Reshaping an antibody against an XRE-family regulator

The starting design is an antibody Fv that lies across helices and loops of its target, an XRE-family transcriptional regulator from Bacillota, reaching both ends of the target chain.

Target sequence: MSSTNYDTAKIKLERARQGKSIVQLAEEANLSPKTVIRIEHNKVIPRPQTVGKIAAALGKDIEEFIILETD

Starting design: VH: QVELVQSGAEVKKPGESLKISCKGSGYTFTSNDIGWVRQAPGKGLEWMGIIKPSRGTTRYSPSFQGQVTISADKSISTAYLQWSSLKASDTAMYYCAREAYGSFVGYYDYWGQGTLVTVSS VL: DIALTQPASVSGSPGQSITISCTGTSSDIGNYDFVSWYQQHPGKAPKLMIYEVDRRPSGVSNRFSGSKSGNTASLTISGLQAEDEADYYCSSARIREKITVFGGGTKLTVL

Predicted complex (target, then binder):
């Protein structure tokens, strides 16, 4: 079970900033559009590999979307 | 058919410089980061640092910051590990490995065969 | 300085199951899912066995499984075989520092 939390609002905003549709991001990340929709709407907690594919398609690193836990 | 092929074994004296290489093939080299891992004789694995070939940016373990230089030439799909002045304590096996996410953090799915560096006085 | 702690050695007989532990902090293991395990036979490069705590890469036997509880990750090898005799390393990410750390390694002997 994944324990890592992701800033899905930041993912959505970065996609929008780049002018990419959900379908376009999904294609570039080799994911289904349903997967991207569910992640952006906080309907699933994604695995690191899934966020890694999205990050790569956005030209970003996975750690840029990780919510850091407080000490 | 992803491969990382490292340069051959080196025998050096203290104070000499050295640059060893790691050539990637079977994938788009700039899609993934390359890490370097040291293993002293009879000892465990030590993470040294990582490079993002697409940008040329690096991160180093605090233990190795300032001790080595990691670089890449993406035009020939090659990463490098370099010392300006070798010490006897640099005697070790050095591995390059591919980080699977294309990020500074993650896991290493493919490894080079290793380059043995021997530094003897 | 915080290293991932592994037992120096473990042993088992052919056909048995064994577990290798890897203990760190919440920043290493507990809060995140970036634990991986590597097998290294003498004179060979490490090989990825487990990533994301509990995922197996293609080509790795389902005898190898991973888990975590709190700040301890575990590698379990079922149905031990002679070829499983090797060194095993855990690894995790320190996300805030953007670095990777390895455990000290565990020598598995198959008796």
């Amino acid at each position: 079970m994944s324990s890592t939390n992701y800033d899905t609002a930041k993912i959505k905003l970065e996609r929008a900033r780049q002018g990419k549709s959900i379908v376009q991001l999904a294609e570039e990340a080799n994911l289904s559009p349903k997967t991207v929709i569910r992640i952006e709407h906080n309907k699933v907690i994604p695995r690191p590999q899934t966020v890694g594919k999205i990050a790569a398609a956005l030209g970003k690193d996975i750690e840029e979307f990780i919510i850091l836990e407080t000490d | 058919q992803v491969e990382l092929v490292q340069s051959g074994a080196e025998v050096k004296k203290p104070g000499e410089s050295l640059k060893i290489s790691c050539k990637g093939s079977g994938y788009t080299f700039t899609s993934n980061d390359i890490g370097w891992v040291r293993q002293a004789p009879g000892k465990g694995l030590e993470w040294m640092g990582i490079i993002k070939p697409s940008r040329g940016t690096t991160r180093y373990s605090p233990s190795f910051q300032g001790q080595v230089t990691i670089s890449a030439d993406k035009s020939i799909s090659t990463a490098y590990l370099q010392w300006s002045s070798l010490k006897a304590s640099d005697t070790a096996m050095y591995y390059c490995a591919r980080e699977a996410y294309g990020s500074f953090v993650g896991y290493y799915d493919y490894w080079g065969q290793g380059t043995l560096v021997t530094v003897s006085s | 300085d915080i290293a991932l702690t592994q037992p120096a050695s473990v042993s088992g007989s052919p056909g048995q199951s064994i577990t290798i532990s890897c203990t760190g902090t919440s920043s290493d293991i507990g809060n995140y899912d970036f634990v991986s395990w590597y097998q290294q036979h003498p004179g060979k490069a490490p090989k990825l066995m487990i990533y994301e705590v509990d995922r197996r890469p293609s080509g790795v036997s389902n005898r190898f499984s991973g888990s975590k509880s709190g700040n301890t990750a575990s590698l379990t090898i079922s149905g031990l075989q002679a070829e499983d005799e090797a060194d095993y390393y855990c690894s995790s990410a320190r996300i805030r520092e953007k670095i990777t750390v390895f455990g000290g390694g565990t020598k598995l002997t198959v008796l």

The prefixes H: and L: mark the antibody's heavy and light chains, each numbered sequentially; unprefixed residues belong to the target. All structures and binding effects here come from computation, and none has been measured.

On the heavy side, H:Lys52 forms a salt bridge with Asp61, while H:Ser103 rests against Asp61 and hydrogen-bonds to the Ile62 backbone. On the light side, L:Asp33 hydrogen-bonds to Ser2, Ser3 and Thr4, L:Phe34 lies against Pro48, Ile62 and Ile66, and L:Glu52 pairs with Arg47. Each step mutates the baseline, the best design so far, and is compared with it. Mutations carry forward only when they produce a new baseline.

1. What does H:K52Y/H:S103L/L:K98R do? Predicted affinity falls sharply, and no reliable binding arrangement emerges. Tyrosine cannot replace the salt bridge to Asp61, and leucine adds bulk where serine sits close to the target backbone. Either could matter, as could the change beside Glu63.

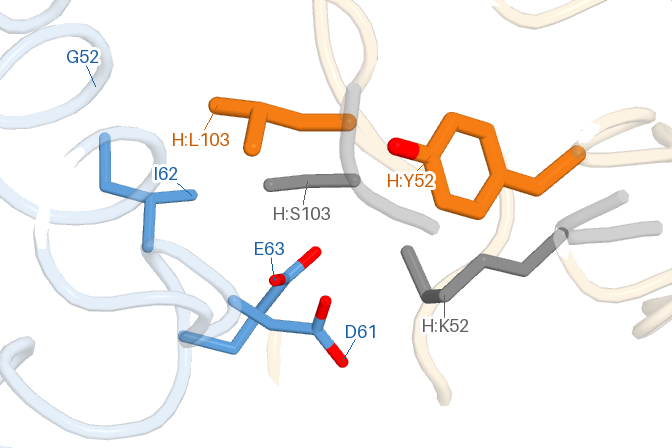
H:S103L and H:K52Y near Asp61, Ile62 and Glu63, with old side chains gray, new ones orange and target residues blue. These views use one predicted model apiece and draw its polar contacts as dashes; the text counts only contacts that most of the models share.

2. How does H:S103H/H:Y107Q/L:E52I fare? It is expected to hurt badly, leaving the antibody's placement uncertain. H:Tyr107 only grazes Gln49, so the likelier causes are a ring in serine's place and an isoleucine that cannot pair with Arg47.

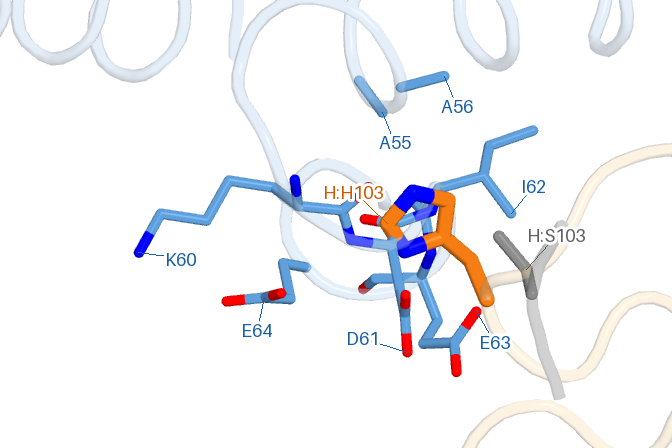
H:S103H overlaid on the baseline pose, near Ala56, Asp61 and Ile62.

3. What follows from H:G102S/L:E52D? Predicted binding weakens greatly, with no dependable pose. Aspartate keeps the charge but may be too short to engage Arg47 and the Gln49 backbone. Serine may also restrict the heavy loop where glycine skims Asp61.

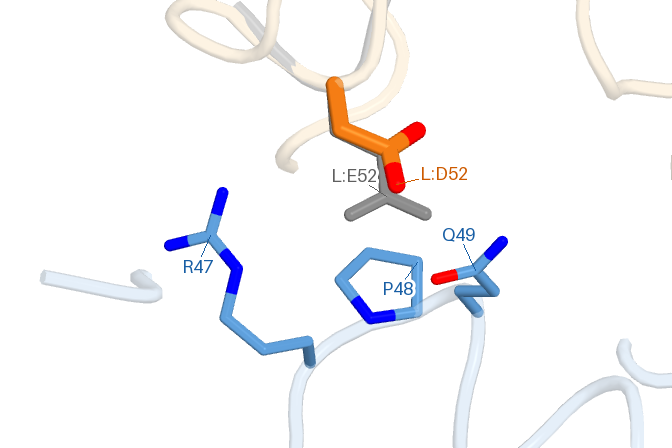
L:E52D beside Arg47, Pro48 and Gln49.

4. Where does H:S103T/H:F104V lead? Predicted affinity falls. Threonine touches Ile62 and hydrogen-bonds to Glu63, but gives up serine's bond to the Ile62 backbone and its packing against Asp61. Valine, like the phenylalanine before it, hardly meets the target, and L:Lys98 loses Glu63. The branched side chains may shift the loop.

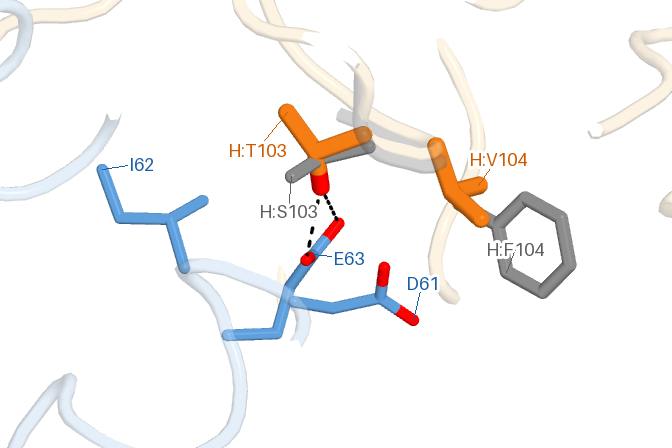
H:S103T and H:F104V beside Asp61, Ile62 and Glu63.

5. What about H:D33S/H:Y101E/L:R55E? It is predicted to strengthen binding and becomes the baseline. L:Glu55 replaces a like-charge encounter with a salt bridge to Arg47. H:Glu101 trades tyrosine's packing on Pro48 and Gln49 for contact with positively charged Lys53, and its backbone bonds to Gln49. Heavy position 33 has no steady contact either way. Elsewhere, H:Arg59 gains salt bridges to Asp61 and Glu63, and H:Ser103 a backbone bond with Gly52, though some heavy-loop packing is lost. Better charge matching is plausible, but no mutation is isolated.

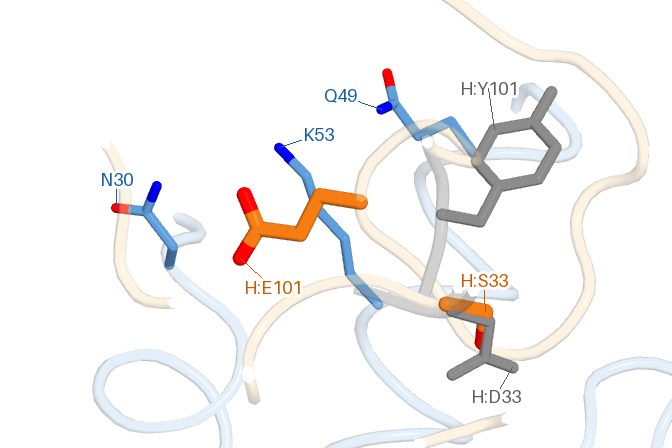
H:Y101E and H:D33S with Asn30, Gln49 and Lys53, the earlier binder overlaid on the new pose.

6. How does H:E101L/L:Y32H/L:R96K compare? The complex is predicted to be strongly destabilized. Both light-chain mutations give up hydrogen bonds to the Glu69 backbone, and histidine leaves Ile66 for Ser3 and Thr4. Leucine touches Gln49 but not Lys53, and the H:Arg59 salt bridges disappear, suggesting that both chains loosen their hold.

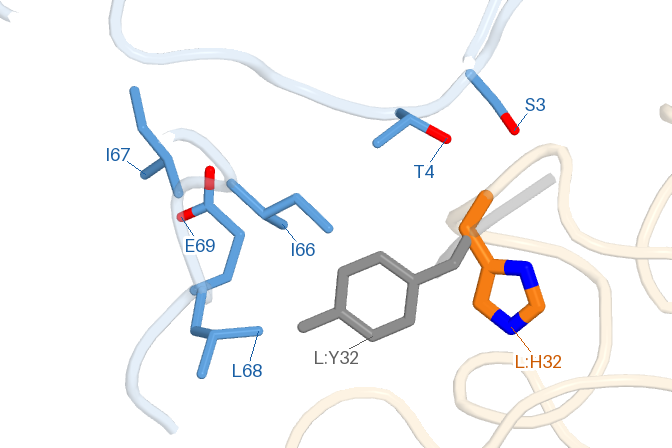
L:Y32H among Ser3, Thr4, Ile66 and Glu69.

7. What happens with L:D33Y/L:I95R/L:K98T? Predicted affinity drops steeply, and the pose is unresolved. Tyrosine may disrupt aspartate's hydrogen bonds to the target's N-terminus, while arginine brings charge to a spot against nonpolar Ile66 and Leu68. Threonine may fall short of Glu63.

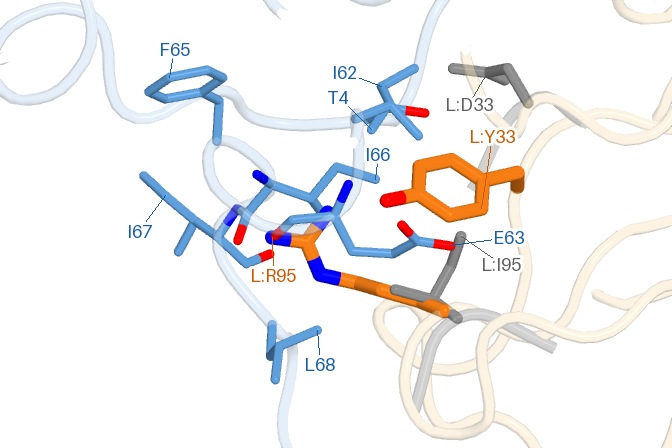
L:D33Y and L:I95R overlaid on the baseline pose, near Thr4, Ile66 and Leu68.

8. Does H:R55H/L:G30T help or hurt? It is expected to hurt considerably. H:Arg55 bonds to the Gly59 backbone and pairs with Asp61, whereas the shorter, mostly neutral histidine makes no lasting contact. H:Ser103 also loses its bonds to Gly52 and Lys60. Light position 30 only brushes Ser3 either way, so losing arginine seems the likelier cause.

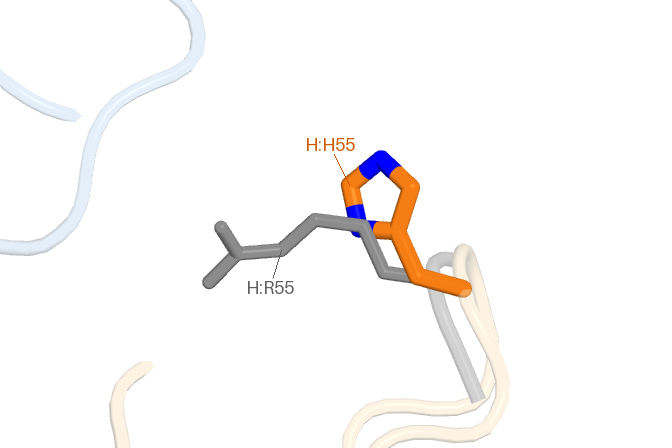
H:R55H, with the earlier binder overlaid on the new pose and no target residue near enough to draw.

9. What comes of H:Y107W/L:E55R? Predicted affinity rises, and both mutations enter the baseline. Tryptophan exchanges tyrosine's hydrogen bond to Gln49 for packing against Pro48 and Gln49. L:Arg55 returns, still touching Arg47 but replacing the salt bridge with like charges. The broader ring may outweigh that cost, or the bridge may be worth little; this step cannot separate the two.

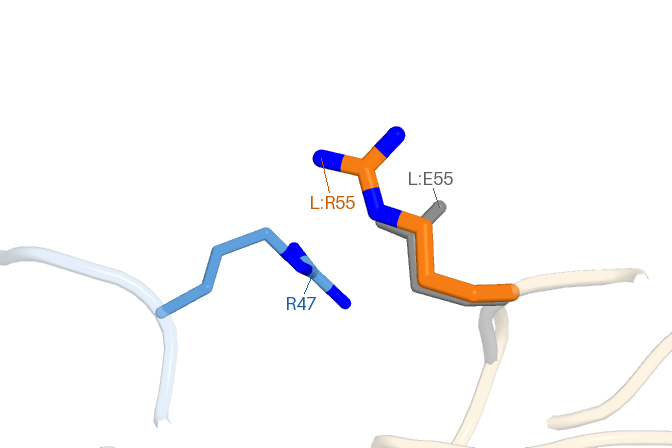
L:E55R beside Arg47.

10. And H:W107L/L:N31R/L:K98R? It is predicted to weaken binding greatly, despite new salt bridges from L:Arg31 to Asp71 and L:Arg98 to Asp61. Leucine loses tryptophan's contact with Pro48 and Gln49, H:Glu101 releases Gln49 and Lys53, and H:Ser103 loses Gly52. Added charge pairs apparently cannot compensate for a less well seated heavy loop.

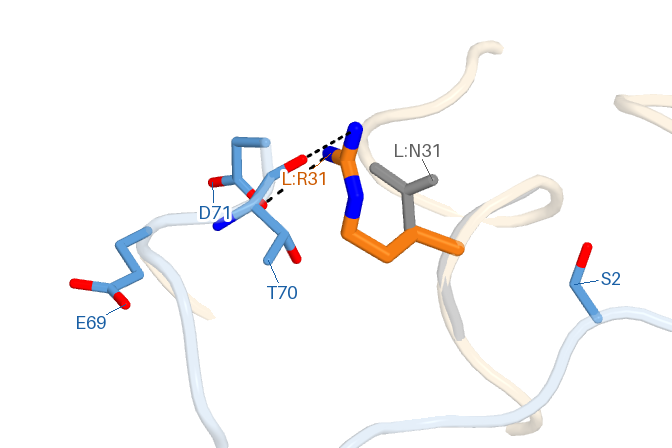
L:N31R near Ser2, Glu69 and Asp71.

11. What is the effect of L:Y32R/L:D33F/L:F34R? Predicted affinity plunges, with no trustworthy pose to inspect. Arginines replace aromatic rings that cover Pro48, Ile62 and Ile66, probably a poor match for that nonpolar patch. Phenylalanine also lacks aspartate's means of side-chain hydrogen bonding to Thr4.

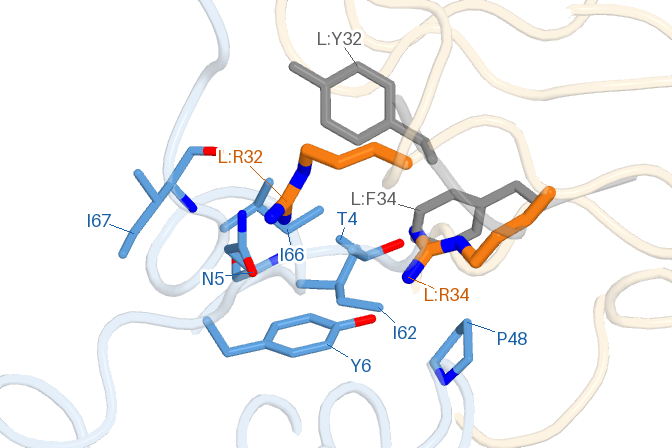
L:Y32R and L:F34R overlaid on the baseline pose, near Pro48, Ile62 and Ile66.

12. How does the complex respond to H:S103N/L:D33Q? It is predicted to be much less stable. Asparagine holds on to Ile62 but loses serine's bonds to Gly52, Lys60 and Asp61. Glutamine keeps its backbone bond to Thr4, without aspartate's side-chain bonds. Polarity alone seems insufficient when side chains grow longer.

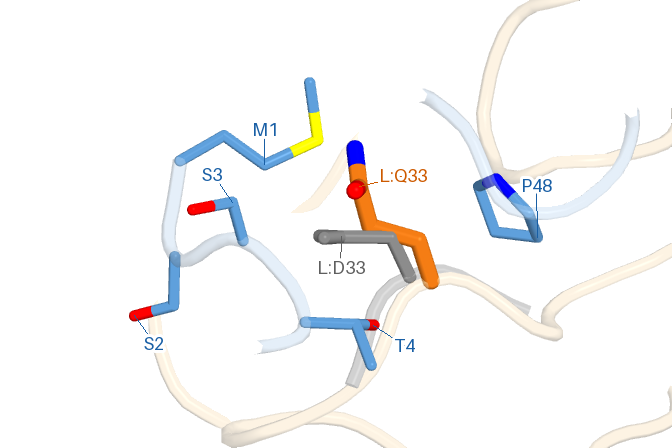
L:D33Q near Ser3, Thr4 and Pro48.

13. What does L:D33N/L:Y51F bring? Binding is predicted to weaken severely, and the placement is unreliable. Asparagine keeps aspartate's size without its charge, which may matter near the N-terminus. Phenylalanine removes a hydroxyl from a residue that scarcely reaches Gln49. These contacts do not fully explain so large a loss.

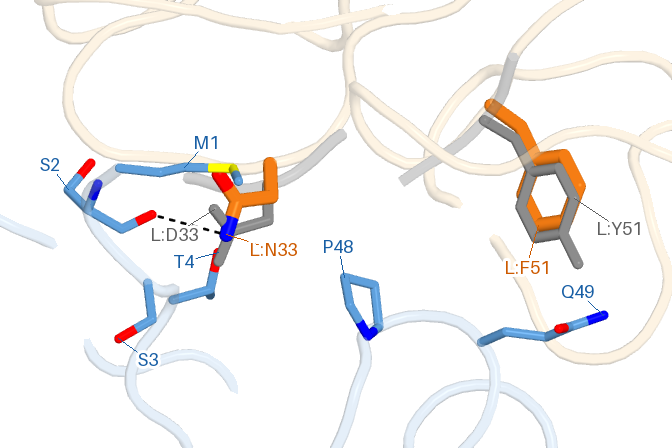
L:D33N and L:Y51F near Ser3, Thr4, Pro48 and Gln49.

14. Which way does H:S103R/L:I95V go? Predicted affinity falls a long way, with no convincing pose. Arginine probably cannot fit where serine nestles among Gly52, Ala56 and Ile62. Valine also trims a side chain that touches Glu63, Ile66 and Leu68.

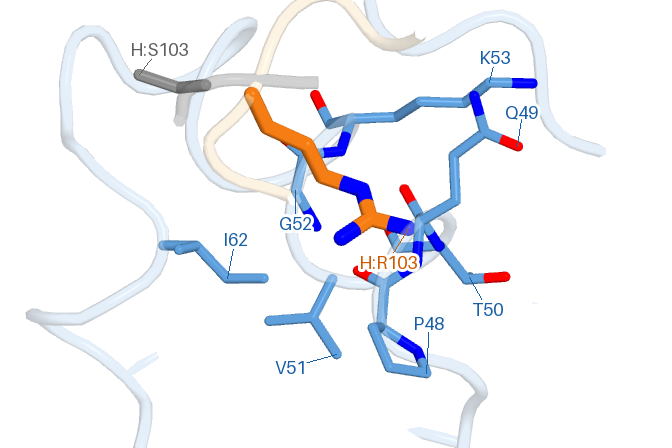
H:S103R overlaid on the baseline pose, near Gly52, Lys53 and Ile62.

15. What should we expect of H:K52I/L:G30R/L:E52R? The mutations are predicted to destabilize the complex greatly, leaving its geometry in doubt. Isoleucine cannot pair with Asp61, and L:Arg52 reverses the charge beside Arg47; both are plausible costs. L:Gly30 has only a glancing contact with Ser2 to lose.

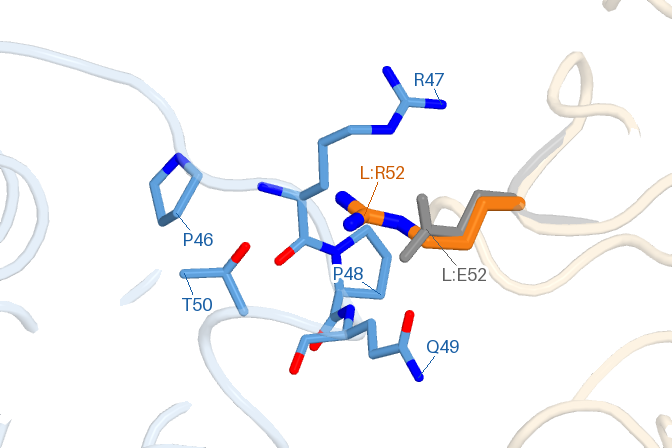
L:E52R overlaid on the baseline pose, near Arg47, Pro48 and Gln49.

16. How about H:G102Y/L:Y32L/L:D33H? It is expected to hurt severely, and no clear pose results. Tyrosine may crowd Gly52 and Lys53, which glycine just brushes. Leucine cannot reproduce the L:Tyr32 bond to the Glu69 backbone, and histidine may disturb the bonding to Thr4.

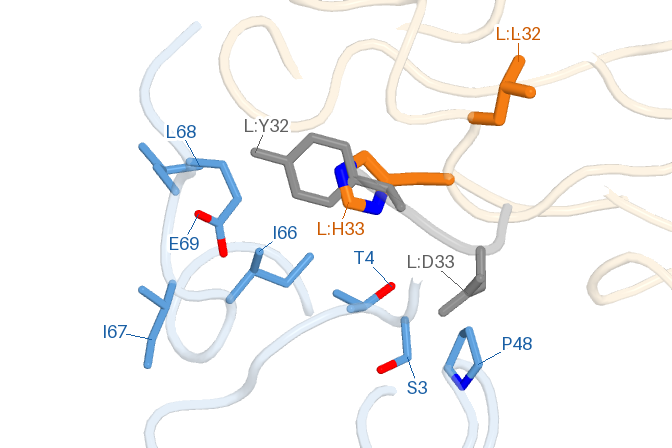
L:D33H and L:Y32L overlaid on the baseline pose, near Thr4, Ile66 and Glu69.

17. What results from H:E101D/L:R96Y? Predicted affinity falls markedly, and the new contacts cannot be read reliably. The shorter acid may reach Lys53 less well, while tyrosine may be unable to lie along Leu68 and bond to the Glu69 backbone as flexible arginine does.

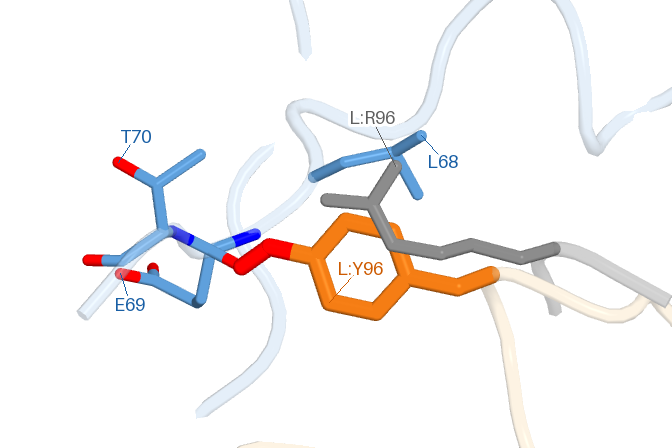
L:R96Y beside Leu68, Glu69 and Thr70.

18. How does H:S103D/H:W107E turn out? It is predicted to weaken binding drastically, with no settled pose. Aspartate would put negative charge beside Asp61, and glutamate removes the broad ring covering Pro48 and Gln49. Repulsion and lost packing may both contribute.

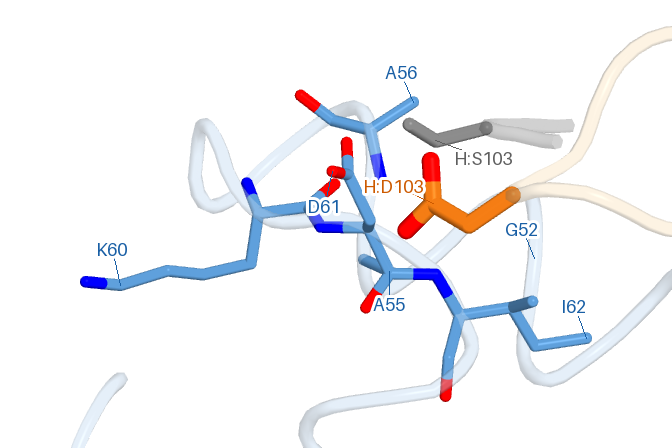
H:S103D overlaid on the baseline pose, near Gly52, Ala56 and Asp61.

The best design is the baseline from step 9, with predicted affinity far above the start. It carries H:D33S/H:Y101E/H:Y107W, light position 55 having returned to arginine.

Final design: VH: QVELVQSGAEVKKPGESLKISCKGSGYTFTSNSIGWVRQAPGKGLEWMGIIKPSRGTTRYSPSFQGQVTISADKSISTAYLQWSSLKASDTAMYYCAREAEGSFVGWYDYWGQGTLVTVSS VL: DIALTQPASVSGSPGQSITISCTGTSSDIGNYDFVSWYQQHPGKAPKLMIYEVDRRPSGVSNRFSGSKSGNTASLTISGLQAEDEADYYCSSARIREKITVFGGGTKLTVL

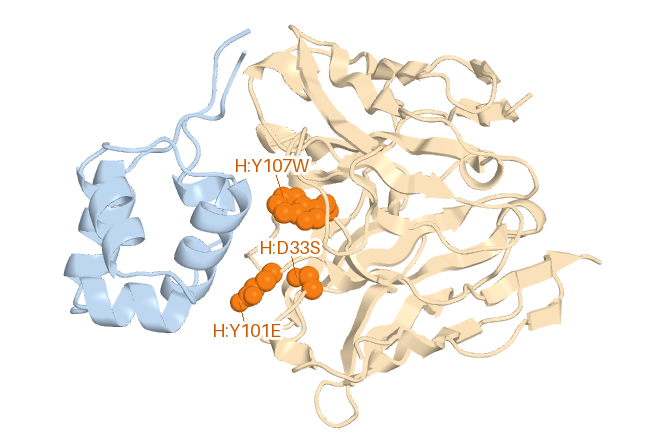
The final complex, with the target pale blue, the binder pale orange and side chains that differ from the start as orange spheres.

So what does this target want? On the heavy chain, the predictions favor positive H:Lys52, H:Arg55 and H:Arg59 around the acidic patch of Asp61 and Glu63. They favor small H:Gly102 and H:Ser103 close to the target backbone, H:Glu101 beside Lys53, and a broad aromatic ring, H:Trp107, over Pro48 and Gln49.

On the light chain, they favor L:Asp33 at the target's N-terminus and L:Glu52 beside Arg47, while position 55 accommodates either charge. Aromatic or nonpolar L:Tyr32, L:Phe34 and L:Ile95 cover the patch around Ile66, and L:Tyr32 and L:Arg96 hydrogen-bond to the Glu69 backbone.

The predictions disfavor enlarging H:Ser103, putting charge on the nonpolar patch, and replacing L:Asp33 or L:Glu52, even with close relatives. Because every step combines mutations, each of these preferences remains an inference.